Researcher: The target is a SET domain-containing protein from the PVC group: MTLVRIEIGQSAIHGIGCFAKEPIKKGQMVWRFDEQFDRVLKKEFVNSLPAGAKENLLTYAYVSKTTGDYILSSDDTKFTNHSNTPNISCFVPDGCTGNELVCFANQDIAIGEEMTNDYRDFDVDPYDVESVINGPVSLP

The starting design is an antibody Fv: VH: EVKLVESGGDLVKPGGSLKLSCAASGFTIEYSDVSWVRQTPDKRLEWVATIYSGGGSTYYPDSVKGRFTISRDNAKNTLYLQIDSLKSEDTAIYFCARMNMRKSRVYWGQGTSVTVSS VL: DIVMTQSPATLSVTPGDRVSLSCRASQTIRSTLHWYQQKSHESPRLLIKFANMLASGIPSRFSGSGSGSDFTLSINSVEPEDVGVYYCQNTYKNILTFGGGTKLEIK

Predicted complex (target, then binder):
Amino acid sequence: MTLVRIEIGQSAIHGIGCFAKEPIKKGQMVWRFDEQFDRVLKKEFVNSLPAGAKENLLTYAYVSKTTGDYILSSDDTKFTNHSNTPNISCFVPDGCTGNELVCFANQDIAIGEEMTNDYRDFDVDPYDVESVINGPVSLP
Amino acid sequence: EVKLVESGGDLVKPGGSLKLSCAASGFTIEYSDVSWVRQTPDKRLEWVATIYSGGGSTYYPDSVKGRFTISRDNAKNTLYLQIDSLKSEDTAIYFCARMNMRKSRVYWGQGTSVTVSS
Amino acid sequence: DIVMTQSPATLSVTPGDRVSLSCRASQTIRSTLHWYQQKSHESPRLLIKFANMLASGIPSRFSGSGSGSDFTLSINSVEPEDVGVYYCQNTYKNILTFGGGTKLEIK
Repeated sequence: MTLVRIEIGQSAIHGIGCFAKEPIKKGQMVWRFDEQFDRVLKKEFVNSLPAGAKENLLTYAYVSKTTGDYILSSDDTKFTNHSNTPNISCFVPDGCTGNELVCFANQDIAIGEEMTNDYRDFDVDPYDVESVINGPVSLP
Repeated sequence: EVKLVESGGDLVKPGGSLKLSCAASGFTIEYSDVSWVRQTPDKRLEWVATIYSGGGSTYYPDSVKGRFTISRDNAKNTLYLQIDSLKSEDTAIYFCARMNMRKSRVYWGQGTSVTVSS
Repeated sequence: DIVMTQSPATLSVTPGDRVSLSCRASQTIRSTLHWYQQKSHESPRLLIKFANMLASGIPSRFSGSGSGSDFTLSINSVEPEDVGVYYCQNTYKNILTFGGGTKLEIK
């Protein structure tokens, strides 16, 4: 669930990105999981989806390191791109009962700046844990 | 299962035109970033066009800009490449590809062959 | 357009060798650089994304480094199945440009 105003647009990084619509200060919380607002999806439901819907879900959901469930943000924050030098840091808080992801600005973020995080901090790539591996196709 | 099938490649004379097609299944073209990439006889990979999800912005390298047009038919889930004013250097196998860098997935078709010769 | 220059054009090695493949961009592309492997009669396979992130299912002997304009693909200990052509690809600002490739051969 976004805690700041955001806008989606064409990214210089990859596809659609997420951009700040207000100034964000270092240390400000910008996103937290909310059980009523965000989607928690079980593996068996995801595996039952038609191929197109499944591919879309697997693209934008993250797999929770804590529960193994698929988490899909209900807002446009699902379009947040990866960066090796992100301006947002995400983690599961120690000792907190929520047991799921929160995200903070790790630097000041200007209006119109693309918001990025490091996917390695929170996501288990579903293609790493599923039996579906994208291998090369045979060519004539 | 994600699948991409190219068609429409042919033998053509310089100055001619072709329209290539890529039928997609297992994902929705409208919501995806899809590209045309060609491989020349010397095995070089050359990107020639991309259409992005959302607003459908299109991008081309300078070498084909103005001659090539990428488009899609969302109802048919099909990607197109119109190639005009063909030159001998356009001789290649043309692939469509879906690039999903969020999840380490790049899907390729088997390609369609275009030969430009007098 | 951004020009991607790969070197060497061909690299002949013995199994077990440590190798490095170079990719240079004509201008800064930050870290939006990806590496592909293409084996004979196969489509290209994604190895490394965003300069240093190992793609799903790729062996840990592959690694990437660099940012800005100078990038390196490293293979810690070459195996016979690593024979093929390696391409770098820029994607910065929606310009998707491939390098000319480096052919890896076993002596």

How does it sit?

Modeller: All structures and outcomes here are computed, not measured. Numbering is sequential along each chain; I call binder residues heavy or light, and the rest are the target's. In CDR-H3, heavy Arg102 lies against Tyr60 and Phe79, while heavy Lys103 forms a salt bridge with Asp123. The light loops cover Ala12, Ile13, His82 and Asn84, and framework residues meet the target's tail.

Researcher: What happens with heavy G54I and light S31D, M53W and S56Y?

Modeller: The modelled interaction gets stronger, making this the incumbent. In CDR-H2, heavy Ile54 reaches Ile16 and Phe79, which glycine left alone. Light Asp31 in CDR-L1 hydrogen-bonds to the Asn84 backbone. In CDR-L2, light Trp53 adds Tyr119 to methionine's contacts with His82 and Arg120, and light Tyr56 trades serine's hydrogen bonds for packing against Asp128, Val129 and Val132. More buried nonpolar surface probably helps, though no mutation is isolated.

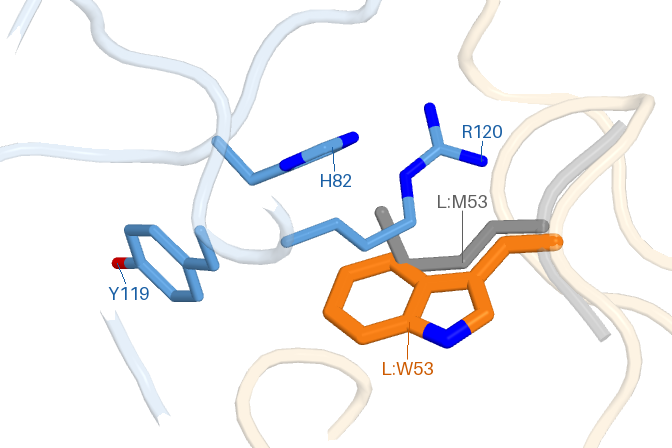
Light M53W beside His82, Tyr119 and Arg120, with the old side chain gray, the new orange and target residues blue. Each close-up shows one of several predicted models, with close polar atoms joined by dashes; the text goes by what most predictions agree on, which may be fewer bonds.

Researcher: And light D31T with Y56V?

Modeller: The calculation disfavors them. Light Thr31 still touches Asn84 but loses the hydrogen bond. Light Val56 meets Tyr127, apparently too short to cover Val129 and Val132.

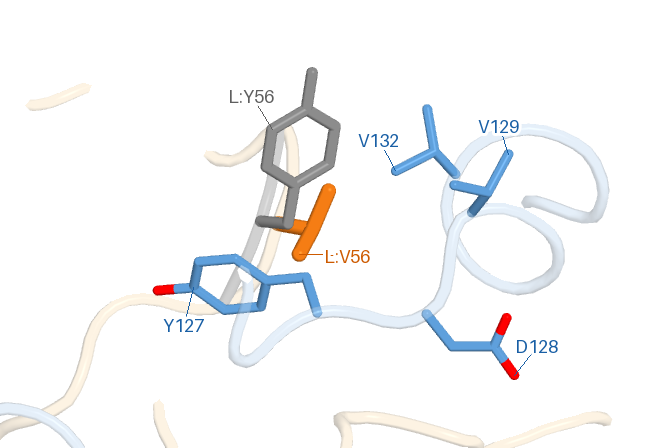
Light Y56V with Tyr127, Asp128, Val129 and Val132.

Researcher: What about heavy D33P, Y52K, S104E and Y107F?

Modeller: The modelled interaction gets far weaker. Proline in CDR-H1 cannot keep aspartate's hydrogen bond to His14, and heavy Lys52 loses the ring's contact with Gly15. In CDR-H3, heavy Glu104 finds no partner, and heavy Phe107, lacking the hydroxyl, gives up a bond to Ser131 and leaves Asn134 for Tyr127.

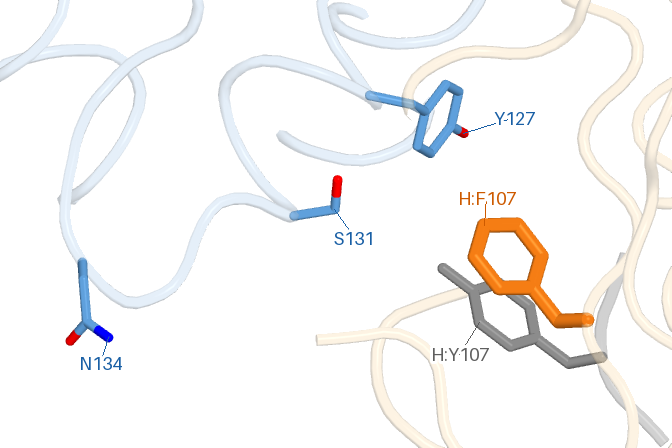
Heavy Y107F with Tyr127, Ser131 and Asn134.

Researcher: Heavy Y31H and R102S?

Modeller: This variant is disfavored. Heavy position 31 in CDR-H1 makes little contact either way. Heavy Arg102 hydrogen-bonded to Asn81, Tyr119 and the backbones of Lys78 and Thr80; serine merely rests against Tyr119. That lost network is the likely cause, and heavy Lys103 also loses its salt bridge.

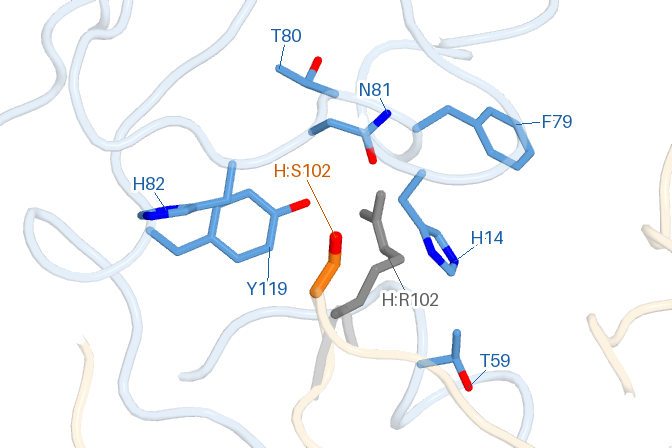
Heavy R102S with His14, Phe79, Thr80, Asn81 and Tyr119.

Researcher: How do heavy Y107N and light K93N fare?

Modeller: The calculation favors them, and they join the incumbent. Heavy Asn107 drops tyrosine's contacts with Ser131 and Asn134, while light Asn93 in CDR-L3 keeps lysine's backbone bond to Ala12. Heavy Tyr31 now meets Gly52, but the contacts hardly explain the gain.

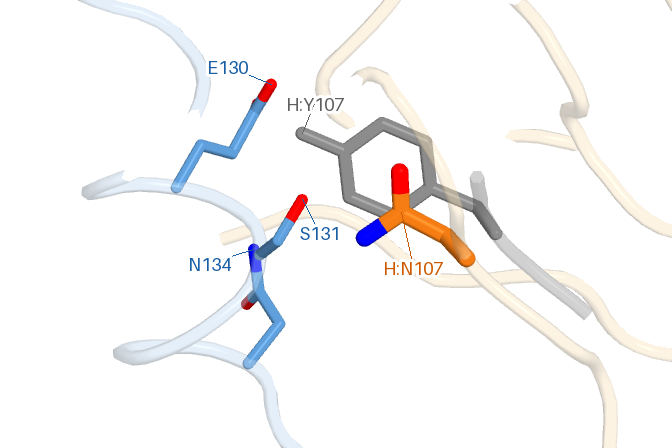
Heavy Y107N with Glu130, Ser131 and Asn134.

Researcher: Light N52Y and Y56K, both in CDR-L2?

Modeller: They leave the modelled interaction much weaker. Light Asn52 hydrogen-bonded to Asn84 and Arg120, whereas tyrosine only leans on Asn84. Light Lys56 keeps Val132 but loses Val129, and its charge probably suits those valines poorly.

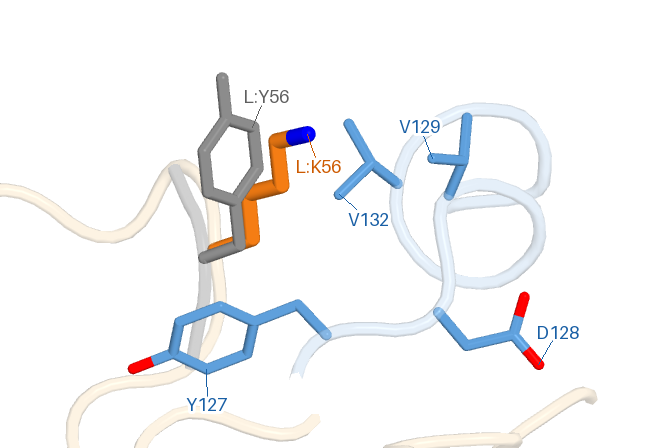
Light Y56K with Tyr127, Asp128, Val129 and Val132.

Researcher: What do heavy G26R and light Y92M do?

Modeller: The prediction is essentially unchanged, so the incumbent stays. Heavy Gly26 in CDR-H1 only grazed Glu55, and arginine finds no steady partner. In CDR-L3, light Met92 loosens the contact with Ala12 at no evident cost.

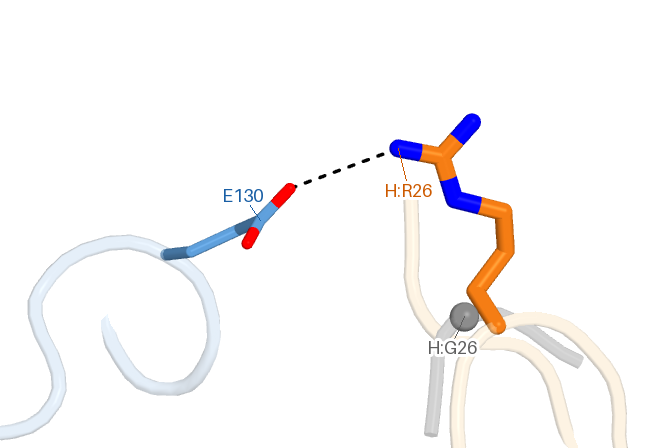
Heavy G26R with Glu130.

Researcher: Heavy Y31F, N100G and S104G, plus light Y92R?

Modeller: The calculation has no real preference, and the incumbent stands. Heavy Phe31 still meets Gly52, and light Arg92 still meets Ala12. The glycines replace CDR-H3 side chains that scarcely reached the target, so these positions seem tolerant.

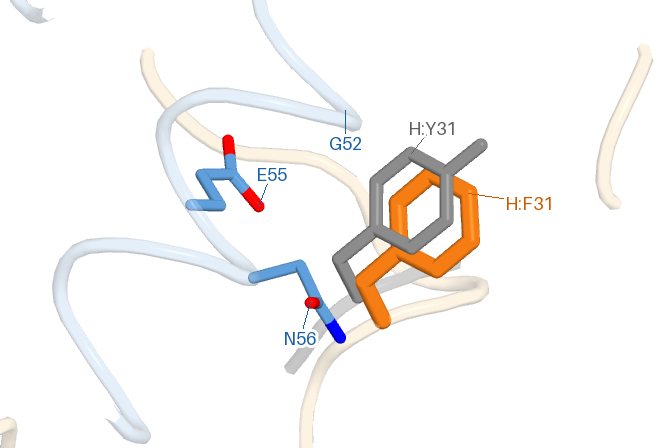
Heavy Y31F with Gly52, Glu55 and Asn56.

Researcher: Next, heavy Y31D and K103Q with light R30N and D31R?

Modeller: These are heavily disfavored. No reliable pose emerges, so the new contacts are unknown. Previously, heavy Tyr31 met Gly52, light Arg30 brushed Ile13, and light Asp31 bonded to Asn84. Neutral glutamine cannot reproduce the salt bridge from heavy Lys103 to Asp123, which is one possible cause.

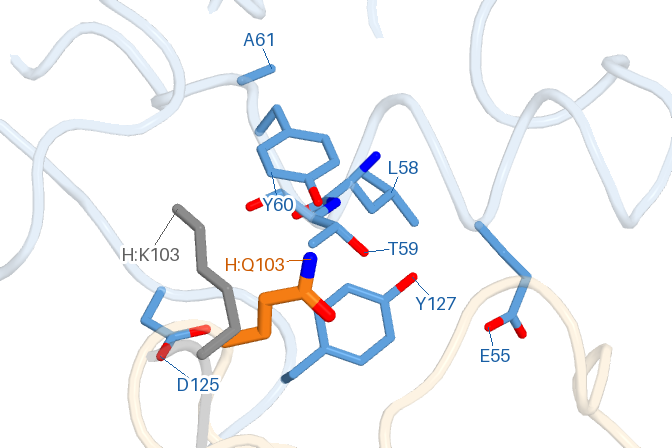
Heavy K103Q, laid onto the earlier design's pose, with Leu58, Thr59, Tyr60 and Ala61.

Researcher: Heavy D33Y and I54F?

Modeller: The modelled interaction weakens. Heavy Tyr33 replaces the hydrogen bond to His14 with packing against His14 and Gly15. Heavy Phe54 only grazes Asn56, leaving the Ile16, Tyr60 and Phe79 patch that isoleucine covered. Perhaps a rigid ring fits there less well than a branched chain.

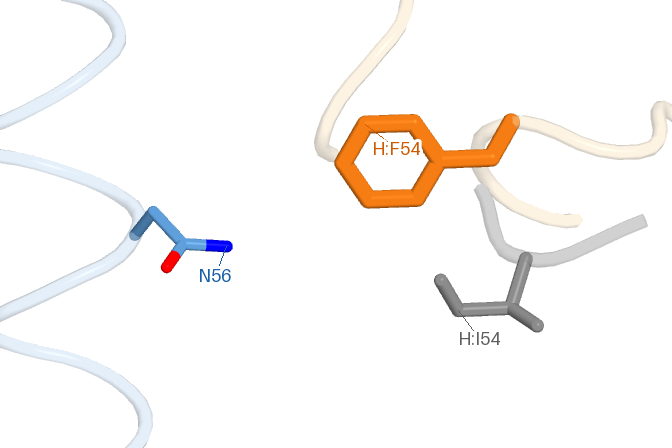
Heavy I54F with Asn56, the old binder laid onto the new pose.

Researcher: What of heavy Y52R and R105K with light W53F and Y56Q?

Modeller: The result is a far weaker modelled interaction. Heavy Arg52 gains a backbone bond to Gly15, but in CDR-H3 heavy Lys105 loses arginine's hydrogen bonds to Glu55 and Thr59. Light Phe53 no longer reaches Tyr119, and light Gln56 leaves the valines. The blame cannot be divided.

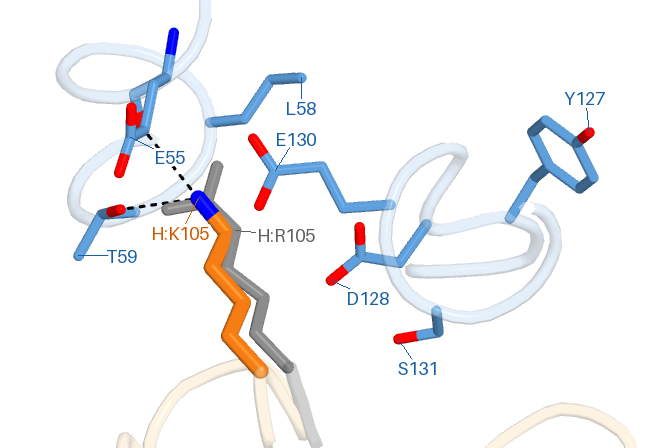
Heavy R105K with Glu55, Leu58, Thr59 and Tyr127.

Researcher: And reverting with light D31S and W53M?

Modeller: That is disfavored. Light Ser31 loses the hydrogen bond to Asn84, and light Met53 keeps His82 and Arg120 but misses Tyr119. So aspartate and tryptophan matter as a pair, though their shares are unknown.

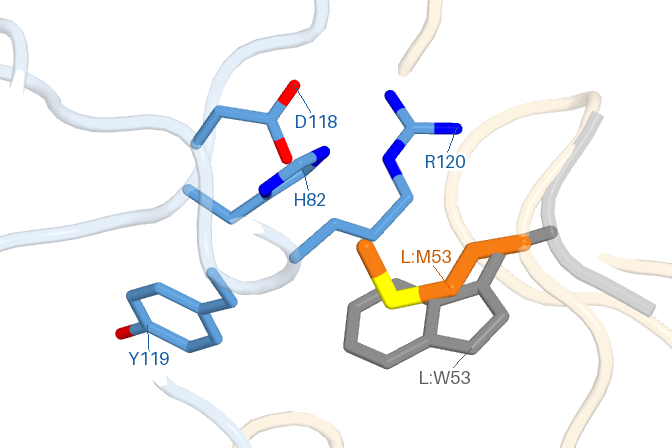
Light W53M with His82, Tyr119 and Arg120.

Researcher: Heavy M101G with light I95Q?

Modeller: The modelled interaction strengthens, and this becomes the incumbent. Neither original side chain, in CDR-H3 or CDR-L3, held a steady contact, and of the replacements only heavy Gly101 even brushes His14. Heavy Val106 gains a backbone bond to Ser131 while other contacts fade. Glycine may let the loop settle, but the contacts give no clear reason.

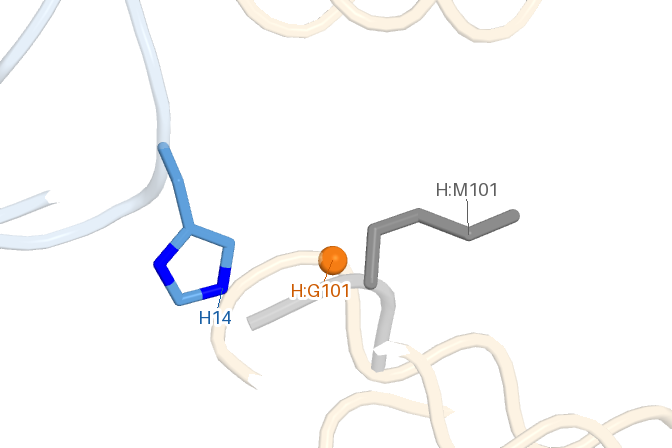
Heavy M101G with His14.

Researcher: Heavy D33H and R105D?

Modeller: The calculation strongly disfavors this variant. Heavy His33 keeps a hydrogen bond to His14, so suspicion falls on heavy Asp105. It loses arginine's salt bridge with Glu55 and bond to Thr59, and brings negative charge to an acidic surface.

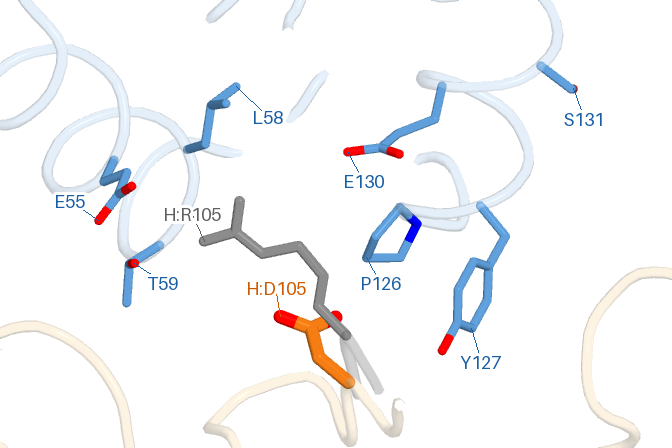
Heavy R105D with Glu55, Thr59, Tyr127 and Glu130.

Researcher: Heavy K103D with light D31R, Y92F and N93V?

Modeller: They are sharply disfavored, with no dependable pose to inspect. Light positions 92 and 93 had contacted Ala12. Heavy Asp103 could repel Asp123, lysine's former partner, and light Arg31 may disrupt the bonds to Ser83 and Asn84. Both variants without a settled pose replace heavy Lys103 and carry light D31R, so either could be responsible.

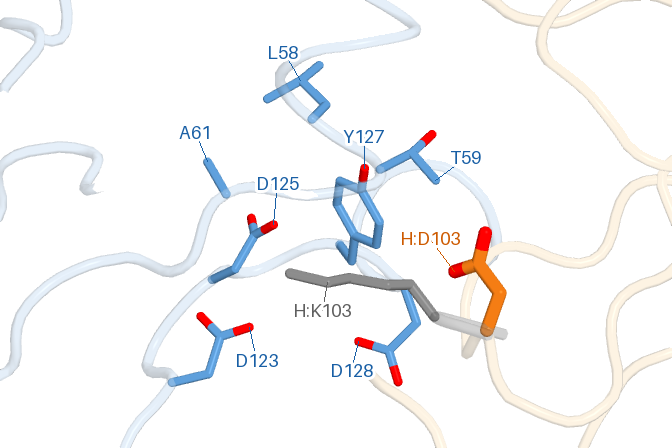
Heavy K103D, laid onto the earlier design's pose, with Thr59, Ala61, Asp123 and Asp125.

Researcher: Heavy Y52R and R102G?

Modeller: The modelled interaction becomes much weaker. Heavy Arg52 again bonds to the Gly15 backbone, but heavy Gly102 forfeits arginine's entire hydrogen-bond network and its packing against Tyr60 and Phe79. As with serine, the long, donor-rich side chain seems to be missed.

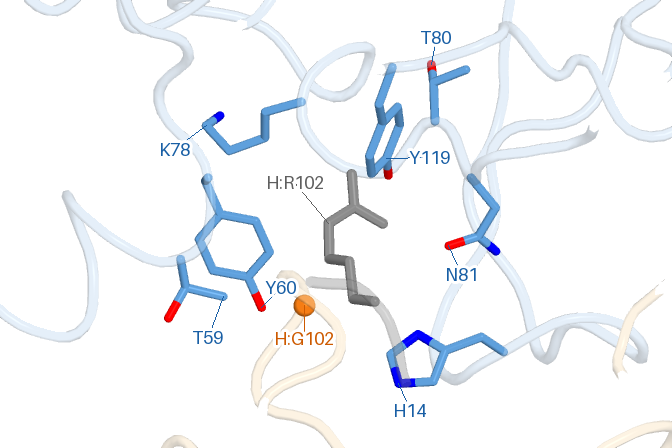
Heavy R102G with His14, Tyr60, Lys78, Thr80, Asn81 and Tyr119.

Researcher: Which design comes out best overall?

Modeller: The one carrying heavy G54I, M101G and Y107N with light S31D, M53W, S56Y, K93N and I95Q. Its modelled interaction is far stronger than the starting design's, and its pose is confidently predicted: VH: EVKLVESGGDLVKPGGSLKLSCAASGFTIEYSDVSWVRQTPDKRLEWVATIYSIGGSTYYPDSVKGRFTISRDNAKNTLYLQIDSLKSEDTAIYFCARMNGRKSRVNWGQGTSVTVSS VL: DIVMTQSPATLSVTPGDRVSLSCRASQTIRDTLHWYQQKSHESPRLLIKFANWLAYGIPSRFSGSGSGSDFTLSINSVEPEDVGVYYCQNTYNNQLTFGGGTKLEIK

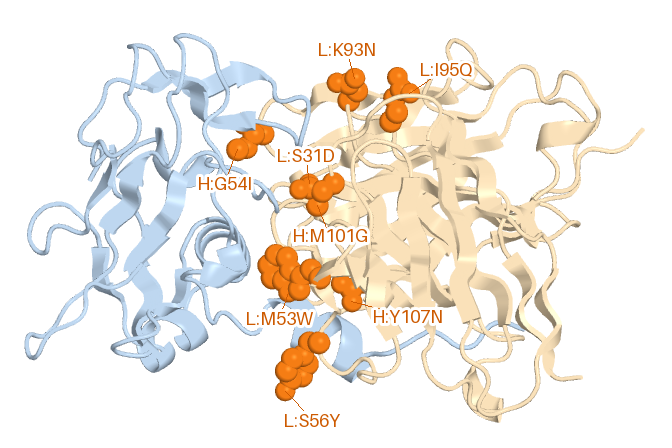
The final complex, with the target pale blue, the binder pale orange and side chains that differ from the start as orange spheres.

Researcher: So what does this target want?

Modeller: The predictions favor a basic CDR-H3: heavy Arg102 bonding around Lys78 to Asn81, heavy Lys103 paired with Asp123, and heavy Arg105 with Glu55. They favor nonpolar cover from heavy Ile54 over Ile16, Tyr60 and Phe79, light Trp53 over His82, Tyr119 and Arg120, and light Tyr56 over Val129 and Val132. Compact hydrogen-bonding side chains suit light 31 and 52 at Asn84, and heavy 33 at His14. Heavy 26, 100 and 104 and light 92 look tolerant of the changes tried. Since mutations came in groups, these assignments are inferences, but the calculation argues against shortening the basic residues or removing their charge, shrinking the CDR-L2 aromatics, and placing arginine at light 31.